# Side-chain swaps in a minibinder against an alpha/beta hydrolase

The target is an alpha/beta hydrolase from Alphaproteobacteria.

Target sequence: MLRDQLNANPANAPLLIEADEAITTLERGERVNLNALNPALRPLFAKEVQGFLIDAFAYDPAALIAETPVPVLIVQGMRDLQVSDTDAHRLADTAPEATLFLLPDVNHVLKVVSSDQTADNIAAYANPDLPIAQGVVDAVMQFIEQIDE

Starting binder sequence: MAFFFAASPDGSRVTVFVVDGEGRIYDRQTFRVNSGRFRRAALARALRSSPDADDASFRALEELLDEVAERMRR

This is the structural model for those sequences.
């Protein structure tokens, strides 16, 4: 993903080899030395970003759920025009202690859309007056409370 | 949006994962549960390059997490 961002800008072409080496280092779980890194790349590989990237590259949530039974909540809006519920069901089947929460009137951006018309759904994407669906907030709150903290 | 939350084994953190239309995980944010605030991983959005990823989805996730954090302070 970061490689794709660098590839999209021709001015970054001289940096691609160095950036690819940095990403490969992070994929091994190793930190990159910012002082040795080209200054143009340093903002992309800041200390906090490196920690996140190492975790993201090493982490397979489906495998982790299967190997270490932890509390899991899966949330899927049923009016999501871009993501179907197929993957949510697959994850739930893999993790029998997971809670699958399907929200019948919730779209891709977690807003309530009471119409099945695509235009109304997409209009909700940019509407700042529409709140996040209460059912989603409630599900997350219940999940956090179940962790017994 | 399809996403899921997984608690750490000791219950002190929650990680949210965002799943795209191809079943890939795009985003990951980790929070401390008992702090009254969620601390988010820096630049999580910098990792998204899928055509399905958009600013509206990130704003929605941010709004959700802000609302949850607000309710936890009560």
């Amino acid at each position: 993903m970061l490689r794709d961002q660098l590839n999209a800008n021709p001015a970054n072409a001289p940096l691609l080899i160095e950036a690819d080496e940095a990403i490969t280092t992070l994929e091994r779980g190793e930190r990159v030395n910012l002082n040795a890194l080209n200054p143009a790349l340093r903002p992309l590989f800041a200390k906090e970003v490196q920690g996140f990237l190492i975790d993201a590259f090493a982490y397979d949530p489906a495998a982790l759920i299967a190997e270490t039974p932890v509390p899991v909540l899966i949330v899927q809006g049923m009016r999501d025009l871009q993501v179907s519920d197929t993957d949510a069901h697959r994850l739930a089947d893999t993790a029998p202690e997971a809670t699958l929460f399907l929200l019948p009137d919730v779209n891709h951006v977690l807003k309530v859309v009471s119409s099945d018309q695509t235009a109304d759904n997409i209009a909700a994407y940019a509407n700042p007056d529409l709140p996040i669906a209460q059912g989603v907030v409630d599900a997350v709150m219940q999940f956090i409370e179940q962790i017994d903290e | 949006m399809a996403f899921f939350f997984a608690a750490s084994p000791d219950g002190s953190r929650v990680t949210v994962f965002v799943v795209d239309g191809e079943g890939r995980i795009y985003d990951r944010q980790t929070f401390r549960v008992n702090s009254g605030r969620f601390r988010r991983a820096a630049l999580a959005r910098a990792l998204r390059s899928s055509p399905d990823a958009d600013d509206a989805s990130f704003r929605a996730l941010e709004e959700l997490l802000d609302e949850v954090a607000e309710r936890m302070r009560r």

Every structure and outcome here is a computed prediction, not a laboratory measurement.

## Trial 1: p.Val68Ala

Is p.Val68Ala predicted to compromise target recognition relative to the working design, meaning the best binder so far?

Result: Yes, predicted recognition is compromised. Val68, on the binder's helix, rests against target Val140 and Met141, whereas the alanine variant cannot be placed reliably. A lone methyl group probably leaves this hydrophobic patch underfilled. Valine stays.

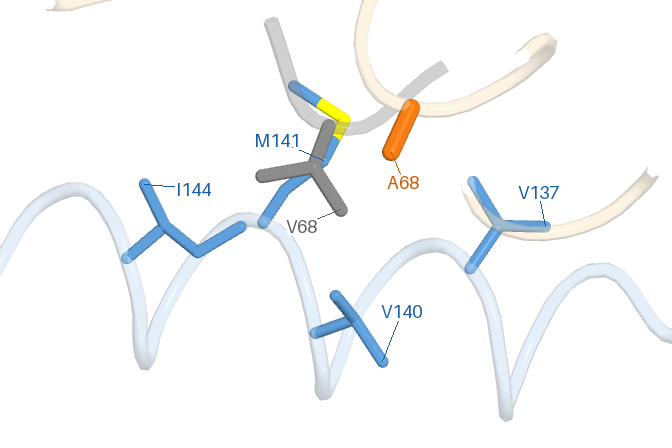
The p.Val68Ala swap near target Val137, Val140, Met141 and Ile144, with the old side chain gray, the new one orange and target residues blue. Only one of the repeated predictions is pictured each time, with dashes for its possible hydrogen bonds; some don't hold up in repeat predictions, and the text doesn't count them.

## Trial 2: p.Phe17Pro, p.Asp20Leu and p.Arg24Glu

Do p.Phe17Pro, p.Asp20Leu and p.Arg24Glu together leave predicted affinity intact?

Result: No, predicted affinity drops, and the binding mode becomes uncertain. Originally, binder Phe17 in strand 2 meets target Tyr59 and Pro61, loop residue Asp20 grazes target Val83 and Asp87, and Arg24 has no stable partner. Proline lacks both the aromatic ring and a backbone NH for strand pairing, making it a plausible but unproven culprit. None is kept.

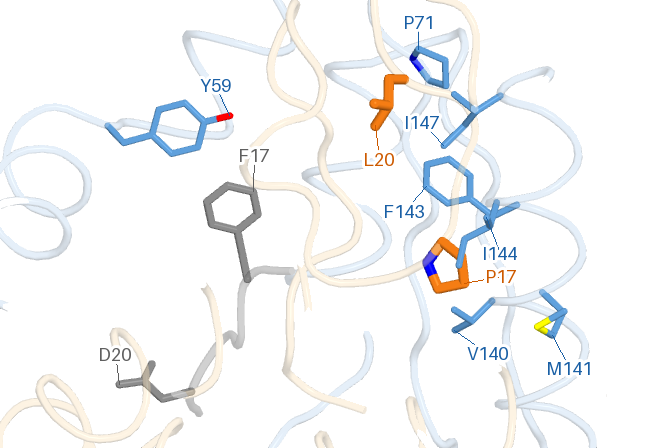
The p.Phe17Pro and p.Asp20Leu swaps, overlaid on the earlier pose, with target Tyr59, Pro71, Val140, Met141, Phe143, Ile144 and Ile147.

## Trial 3: p.Asp54Leu

How should p.Asp54Leu rank against the working design in predicted binding?

Result: Far below it. Binder Asp54, in the loop before the helix, only brushes target Gln82, His108 and Tyr125, yet leucine leaves no dependable pose. Such light contacts do not explain so large a loss; perhaps aspartate stabilizes the helix's beginning. The swap is discarded.

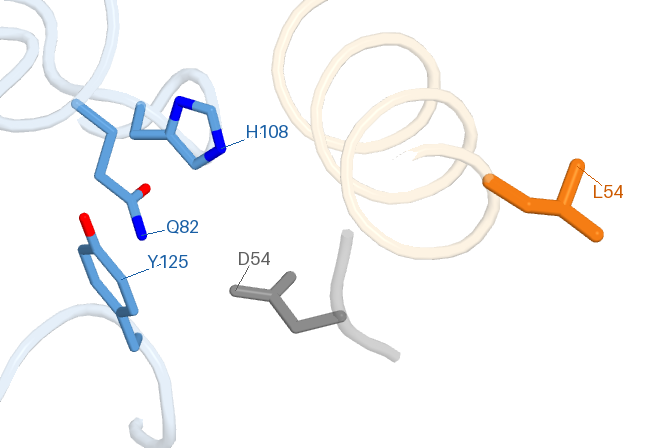
The p.Asp54Leu variant overlaid on the earlier pose, with target Gln82, His108 and Tyr125.

## Trial 4: p.Ala7Asn

Would you expect p.Ala7Asn to loosen the binder's hold?

Result: Yes, the modelled hold loosens. Binder Ala7, in strand 1, makes a backbone hydrogen bond with target Pro71 and nestles against Pro71 and Ile147. With asparagine, placement becomes unreliable, suggesting that a larger, polar group suits this nonpolar spot poorly. Alanine stays.

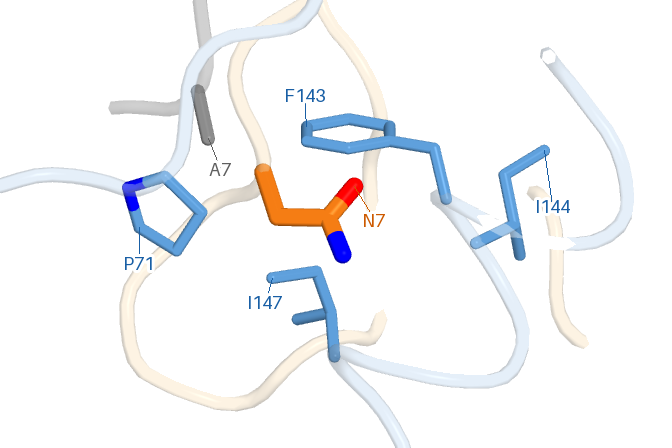
The p.Ala7Asn swap beside target Pro71, Phe143, Ile144 and Ile147.

## Trial 5: p.Asn34Lys

What is the net effect of p.Asn34Lys on predicted binding?

Result: Essentially no net effect is predicted. Neither residue engages the target steadily from this binder loop, so the added charge apparently finds no partner. Elsewhere, binder Phe4 loses contact with target Val72, as does binder Ala44 with target Phe52. The swap is not adopted.

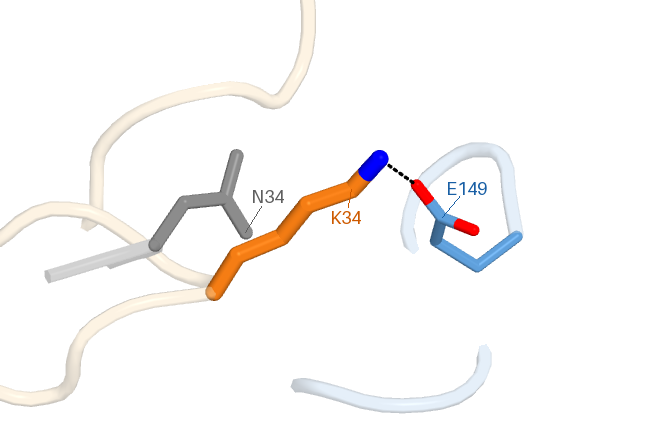
The p.Asn34Lys swap with target Glu149.

## Trial 6: p.Gly21Asp

Is p.Gly21Asp predicted to compromise recognition of the target?

Result: No, predicted recognition is about the same. Gly21, in a binder loop, skims target Gln82 and Val83, while aspartate settles against Val83. Binder Ser57 also leans onto target His108, but binder Glu63 loses its salt bridge to target Lys111. These changes may cancel. Glycine stays.

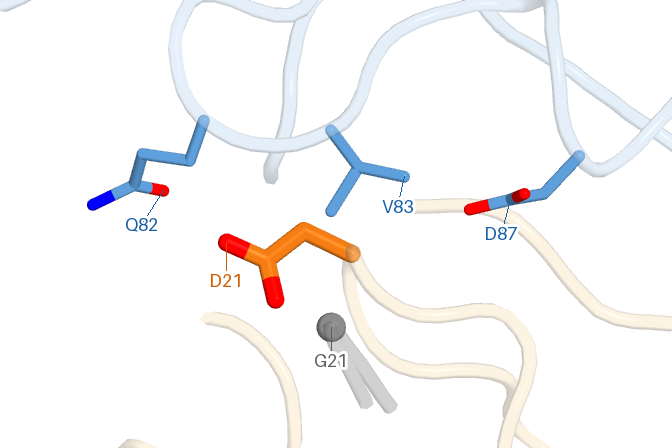
The p.Gly21Asp swap beside target Gln82, Val83 and Asp87.

## Trial 7: p.Val14Ile and p.Leu64Tyr

Do p.Val14Ile and p.Leu64Tyr leave predicted affinity intact?

Result: No, predicted affinity drops sharply, and no trustworthy pose remains. Binder Val14, in strand 2, only fringes target Phe143 and Ile147, but Leu64 on the helix sits among target Leu110, Ile132, Val136, Val137 and Val140. Tyrosine's bulk and hydroxyl likely fit that hydrophobic pocket badly, although the swaps are not tested separately. Both are dropped.

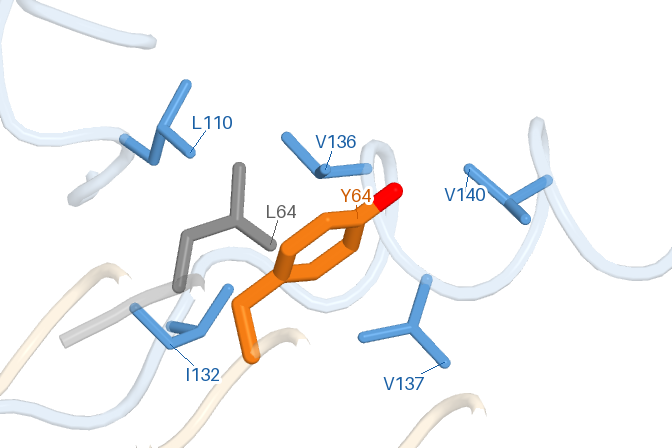
The p.Leu64Tyr swap among target Leu110, Ile132, Val136, Val137 and Val140.

## Trial 8: p.Phe17Leu

How should p.Phe17Leu rank against the working design in predicted binding?

Result: Below it. The binder's phenylalanine lies against target Tyr59 and Pro61, whereas the leucine variant has no convincing placement. Leucine is hydrophobic and compatible with a strand, so the aromatic ring's size or flat face seems to matter. Phenylalanine stays.

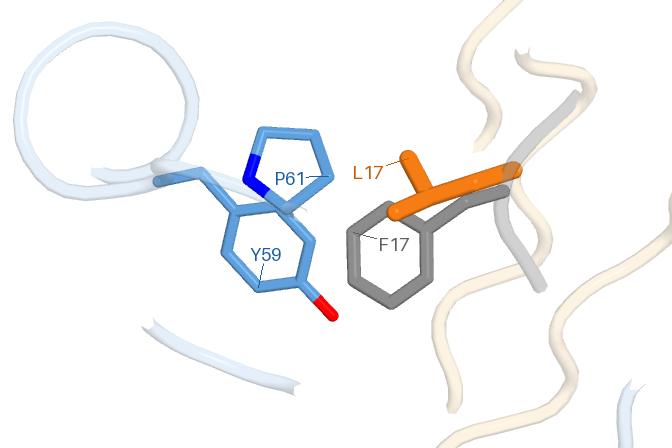
The p.Phe17Leu swap beside target Tyr59 and Pro61.

## Trial 9: p.Asp52Arg

Would you expect p.Asp52Arg to loosen the binder's hold?

Result: No, the modelled hold is roughly unchanged. This binder loop position has no lasting target contact with either charge, which may explain its tolerance. A salt bridge forms between binder Arg13 and target Asp55, while that between binder Glu63 and target Lys111 disappears. The swap is not retained.

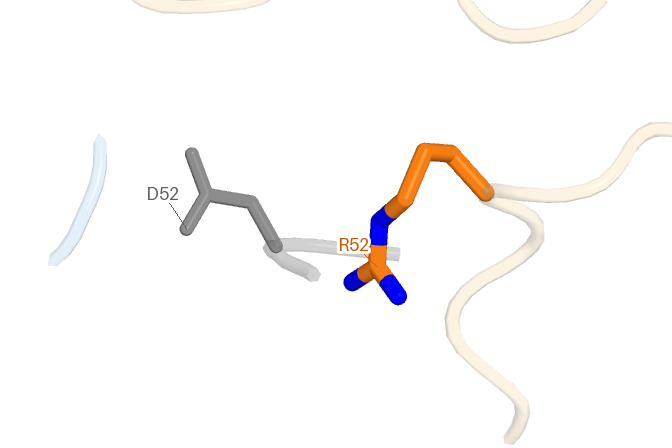
The p.Asp52Arg swap, with the old binder overlaid on the new pose and no target residue near enough to draw.

## Trial 10: p.Phe5Leu, p.Asp27Arg and p.Asn34Ser

What is the net effect of p.Phe5Leu, p.Asp27Arg and p.Asn34Ser on predicted binding?

Result: A net gain is predicted. In binder strand 1, Leu5 gives up phenylalanine's side-chain contact with target Leu73 but keeps the backbone bond to it and still meets Val140 and Phe143. Positions 27 and 34 previously had no steady partners; now Arg27, in strand 3, reaches target Ala56, and Ser34 grazes target Asp148.

Binder Phe3 gains target Val136 and Val140, possibly because the smaller leucine makes room, and binder Val33 gains target Asp148. The Ala44 contact and Glu63 salt bridge are lost. No single swap can be credited, and all three enter the working design.

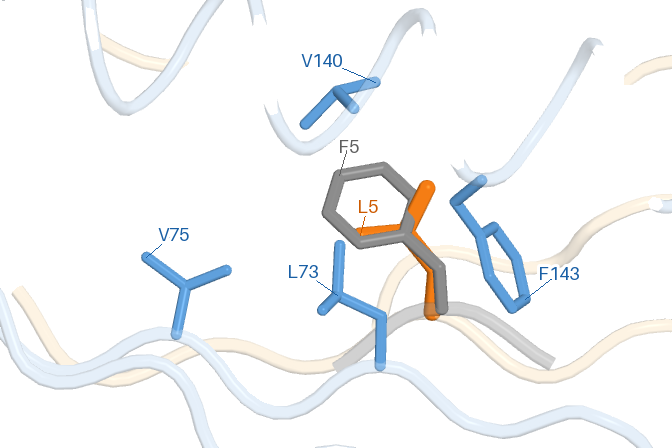
The p.Phe5Leu swap beside target Leu73, Val75, Val140 and Phe143.

## Trial 11: p.Phe3Leu and p.Ser8Leu

Are p.Phe3Leu and p.Ser8Leu predicted to compromise recognition?

Result: Yes, predicted recognition is compromised. Binder Phe3 fits against target Val75, Leu110, Val136 and Val140; leucine keeps only the Leu110 contact and the backbone bond to Val75. In the binder's next loop, Leu8 loses serine's contact with target Tyr59. The pose shifts, and binder Leu64 parts from target Leu110, though the Glu63 salt bridge returns. An underfilled pocket is plausible, but either swap could be responsible. Neither is kept.

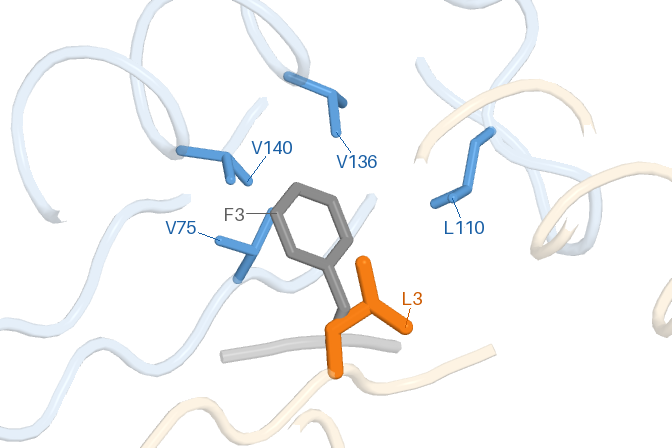
The p.Phe3Leu swap among target Val75, Leu110, Val136 and Val140.

## Trial 12: p.Ala7Gln and p.Gly23Ser

Do p.Ala7Gln and p.Gly23Ser leave predicted affinity intact?

Result: No, predicted affinity drops. Binder Gln7 still touches target Ile147 but loses alanine's backbone bond and side-chain contact with Pro71. In a binder loop, Ser23 lacks glycine's backbone hydrogen bond to target Asp87. Binder Val33 also leaves target Ile144 and Asp148. As with asparagine, position 7 may be too tight for an amide side chain, though serine could share the blame. Both are discarded.

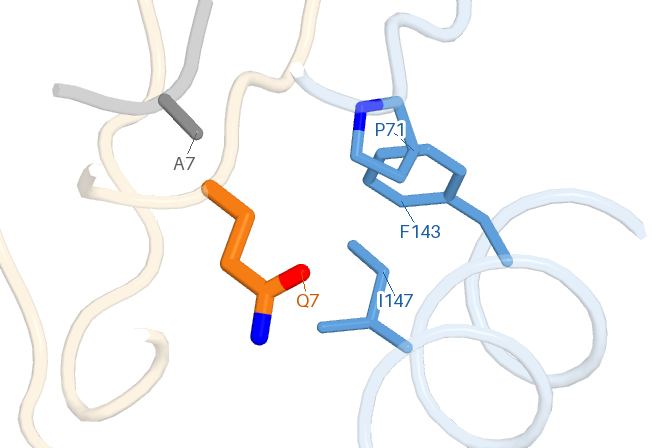
The p.Ala7Gln swap beside target Pro71, Phe143 and Ile147.

## Trial 13: p.Asp20Asn and p.Arg37Tyr

How should p.Asp20Asn with p.Arg37Tyr rank against the working design in predicted binding?

Result: Below it. Both lie in binder loops. Position 20 goes from brushing target Val83 and Asp87 to brushing target Met1 and Val83. Tyr37 loses arginine's faint contact with target Asp148, and perhaps a useful charge attraction, while binder Phe17 slips off target Tyr59. These modest changes do not pinpoint a cause. Neither swap is kept.

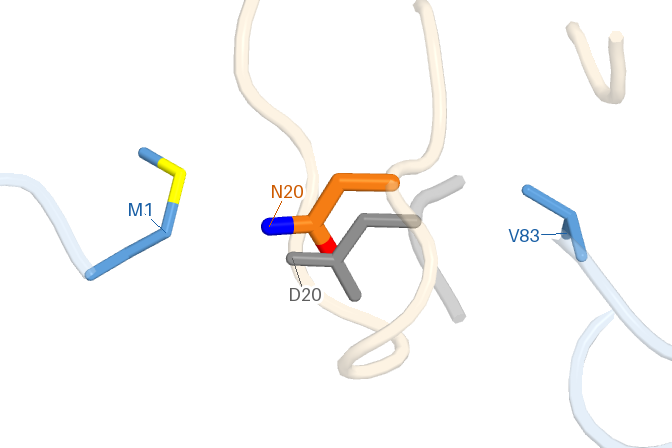
The p.Asp20Asn swap with target Met1 and Val83, the old binder overlaid on the new pose.

## Trial 14: p.Phe38Leu

Would you expect p.Phe38Leu to loosen the binder's hold?

Result: No, the modelled hold tightens. Phe38, in a binder loop, has no consistent target contact, but leucine tucks against target Ile144. The smaller, branched side chain presumably fits against this hydrophobic helix surface more easily than a rigid ring. The swap joins the working design.

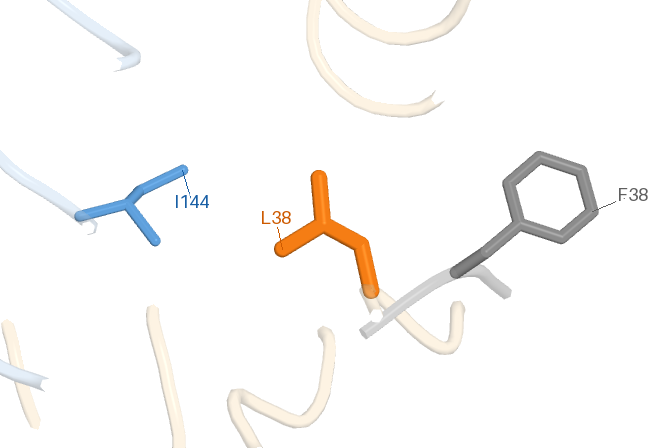
The p.Phe38Leu swap beside target Ile144.

## Trial 15: p.Tyr26Val

What is the net effect of p.Tyr26Val on predicted binding?

Result: Essentially no net effect is predicted. Neither side chain engages the target steadily from binder strand 3. Binder Leu5 gains contact with target Leu73, and binder Gly23 bonds to target Asp87. Perhaps offsetting this, binder Met1 loses backbone bonds to target Gly77 and Asn107, and binder Phe4 leaves target Val72. Tyrosine stays.

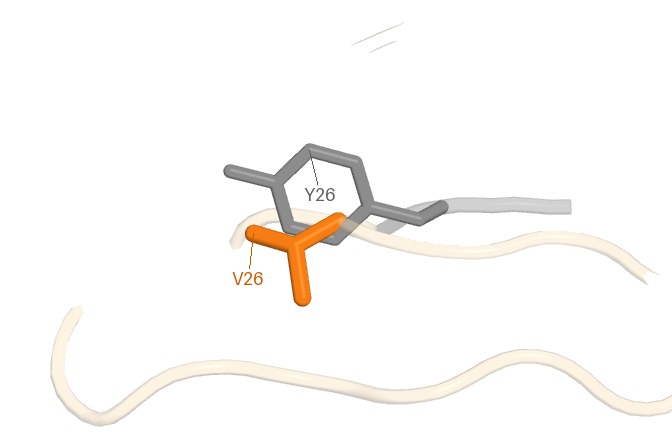
The p.Tyr26Val swap, with the old binder overlaid on the new pose and no target residue within drawing range.

## Trial 16: p.Ala2Leu and p.Leu47Ala

Are p.Ala2Leu and p.Leu47Ala predicted to compromise recognition?

Result: No, predicted recognition improves. In binder strand 1, Ala2 only skims target Val75, Gln76, Asp80 and Val83, whereas leucine reaches in among Gln76, Val83, Asp87, Ala88 and Leu91. In strand 4, position 47 trades a glancing contact with target Phe52 for one with Tyr59. Binder Ile25 also gains target Tyr59, and binder Val14 moves from target Phe143 to Ile147. Filling the space at position 2 is the likelier explanation, but is not tested alone. Both swaps are carried forward.

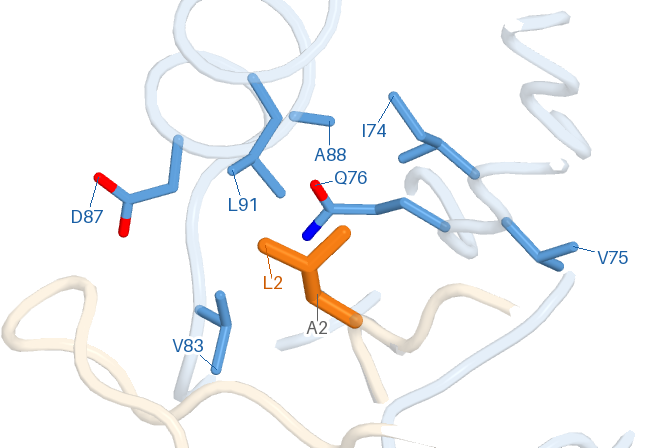
The p.Ala2Leu swap among target Ile74, Val75, Gln76, Val83, Asp87, Ala88 and Leu91.

## Trial 17: p.Ala46Arg

Does p.Ala46Arg leave predicted affinity intact?

Result: No, predicted affinity drops. Ala46, in binder strand 4, lightly touches target Tyr59, while arginine finds no stable partner. Binder Val14 moves back from target Ile147 to Phe143, and binder Leu5 gains target Leu73. These contacts do not clearly explain the loss. Alanine stays.

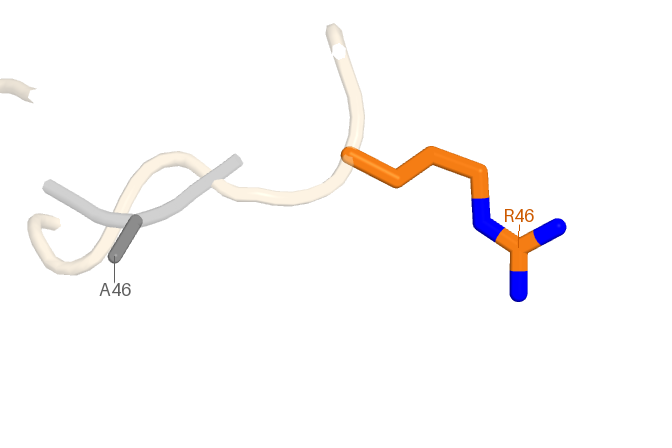
The p.Ala46Arg swap, with the old binder overlaid on the new pose and no target residue close enough to show.

## The final design

The best design comes from trial 16 and carries p.Ala2Leu, p.Phe5Leu, p.Asp27Arg, p.Asn34Ser, p.Phe38Leu and p.Leu47Ala. Its predicted binding is far better than the starting binder's, and its interface is modelled with confidence.

Final binder sequence: MLFFLAASPDGSRVTVFVVDGEGRIYRRQTFRVSSGRLRRAALARAARSSPDADDASFRALEELLDEVAERMRR

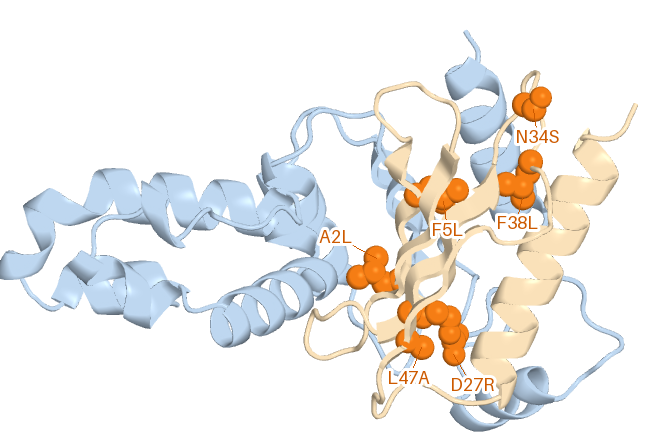
The whole final complex, with the target pale blue, the binder pale orange and side chains that differ from the start as orange spheres.

## What this target wants from a binder

The predictions favor a first strand that pairs its backbone with target Pro71, Leu73 and Val75 and presents well-sized hydrophobic side chains: leucine at binder positions 2 and 5, phenylalanine at 3 and 4, and a small alanine at 7. They also favor an aromatic residue at 17 and leucine at 38, against target Ile144.

On the binder's helix, the favored arrangement sets aliphatic Leu64 and Val68 against the hydrophobic surface spanning target Leu110, Ile132, Val136, Val137, Val140 and Met141. Binder Arg71 and Arg48 add modelled salt bridges to target Asp138 and Asp55, respectively, though neither is tested by a swap.

The predictions argue against shrinking binder Val68, replacing the ring at 17, or placing amide side chains at 7, leucine at 54 or arginine at 46. Tyrosine at 64 and leucine at 3 also look unfavorable, although each is tried only alongside another swap.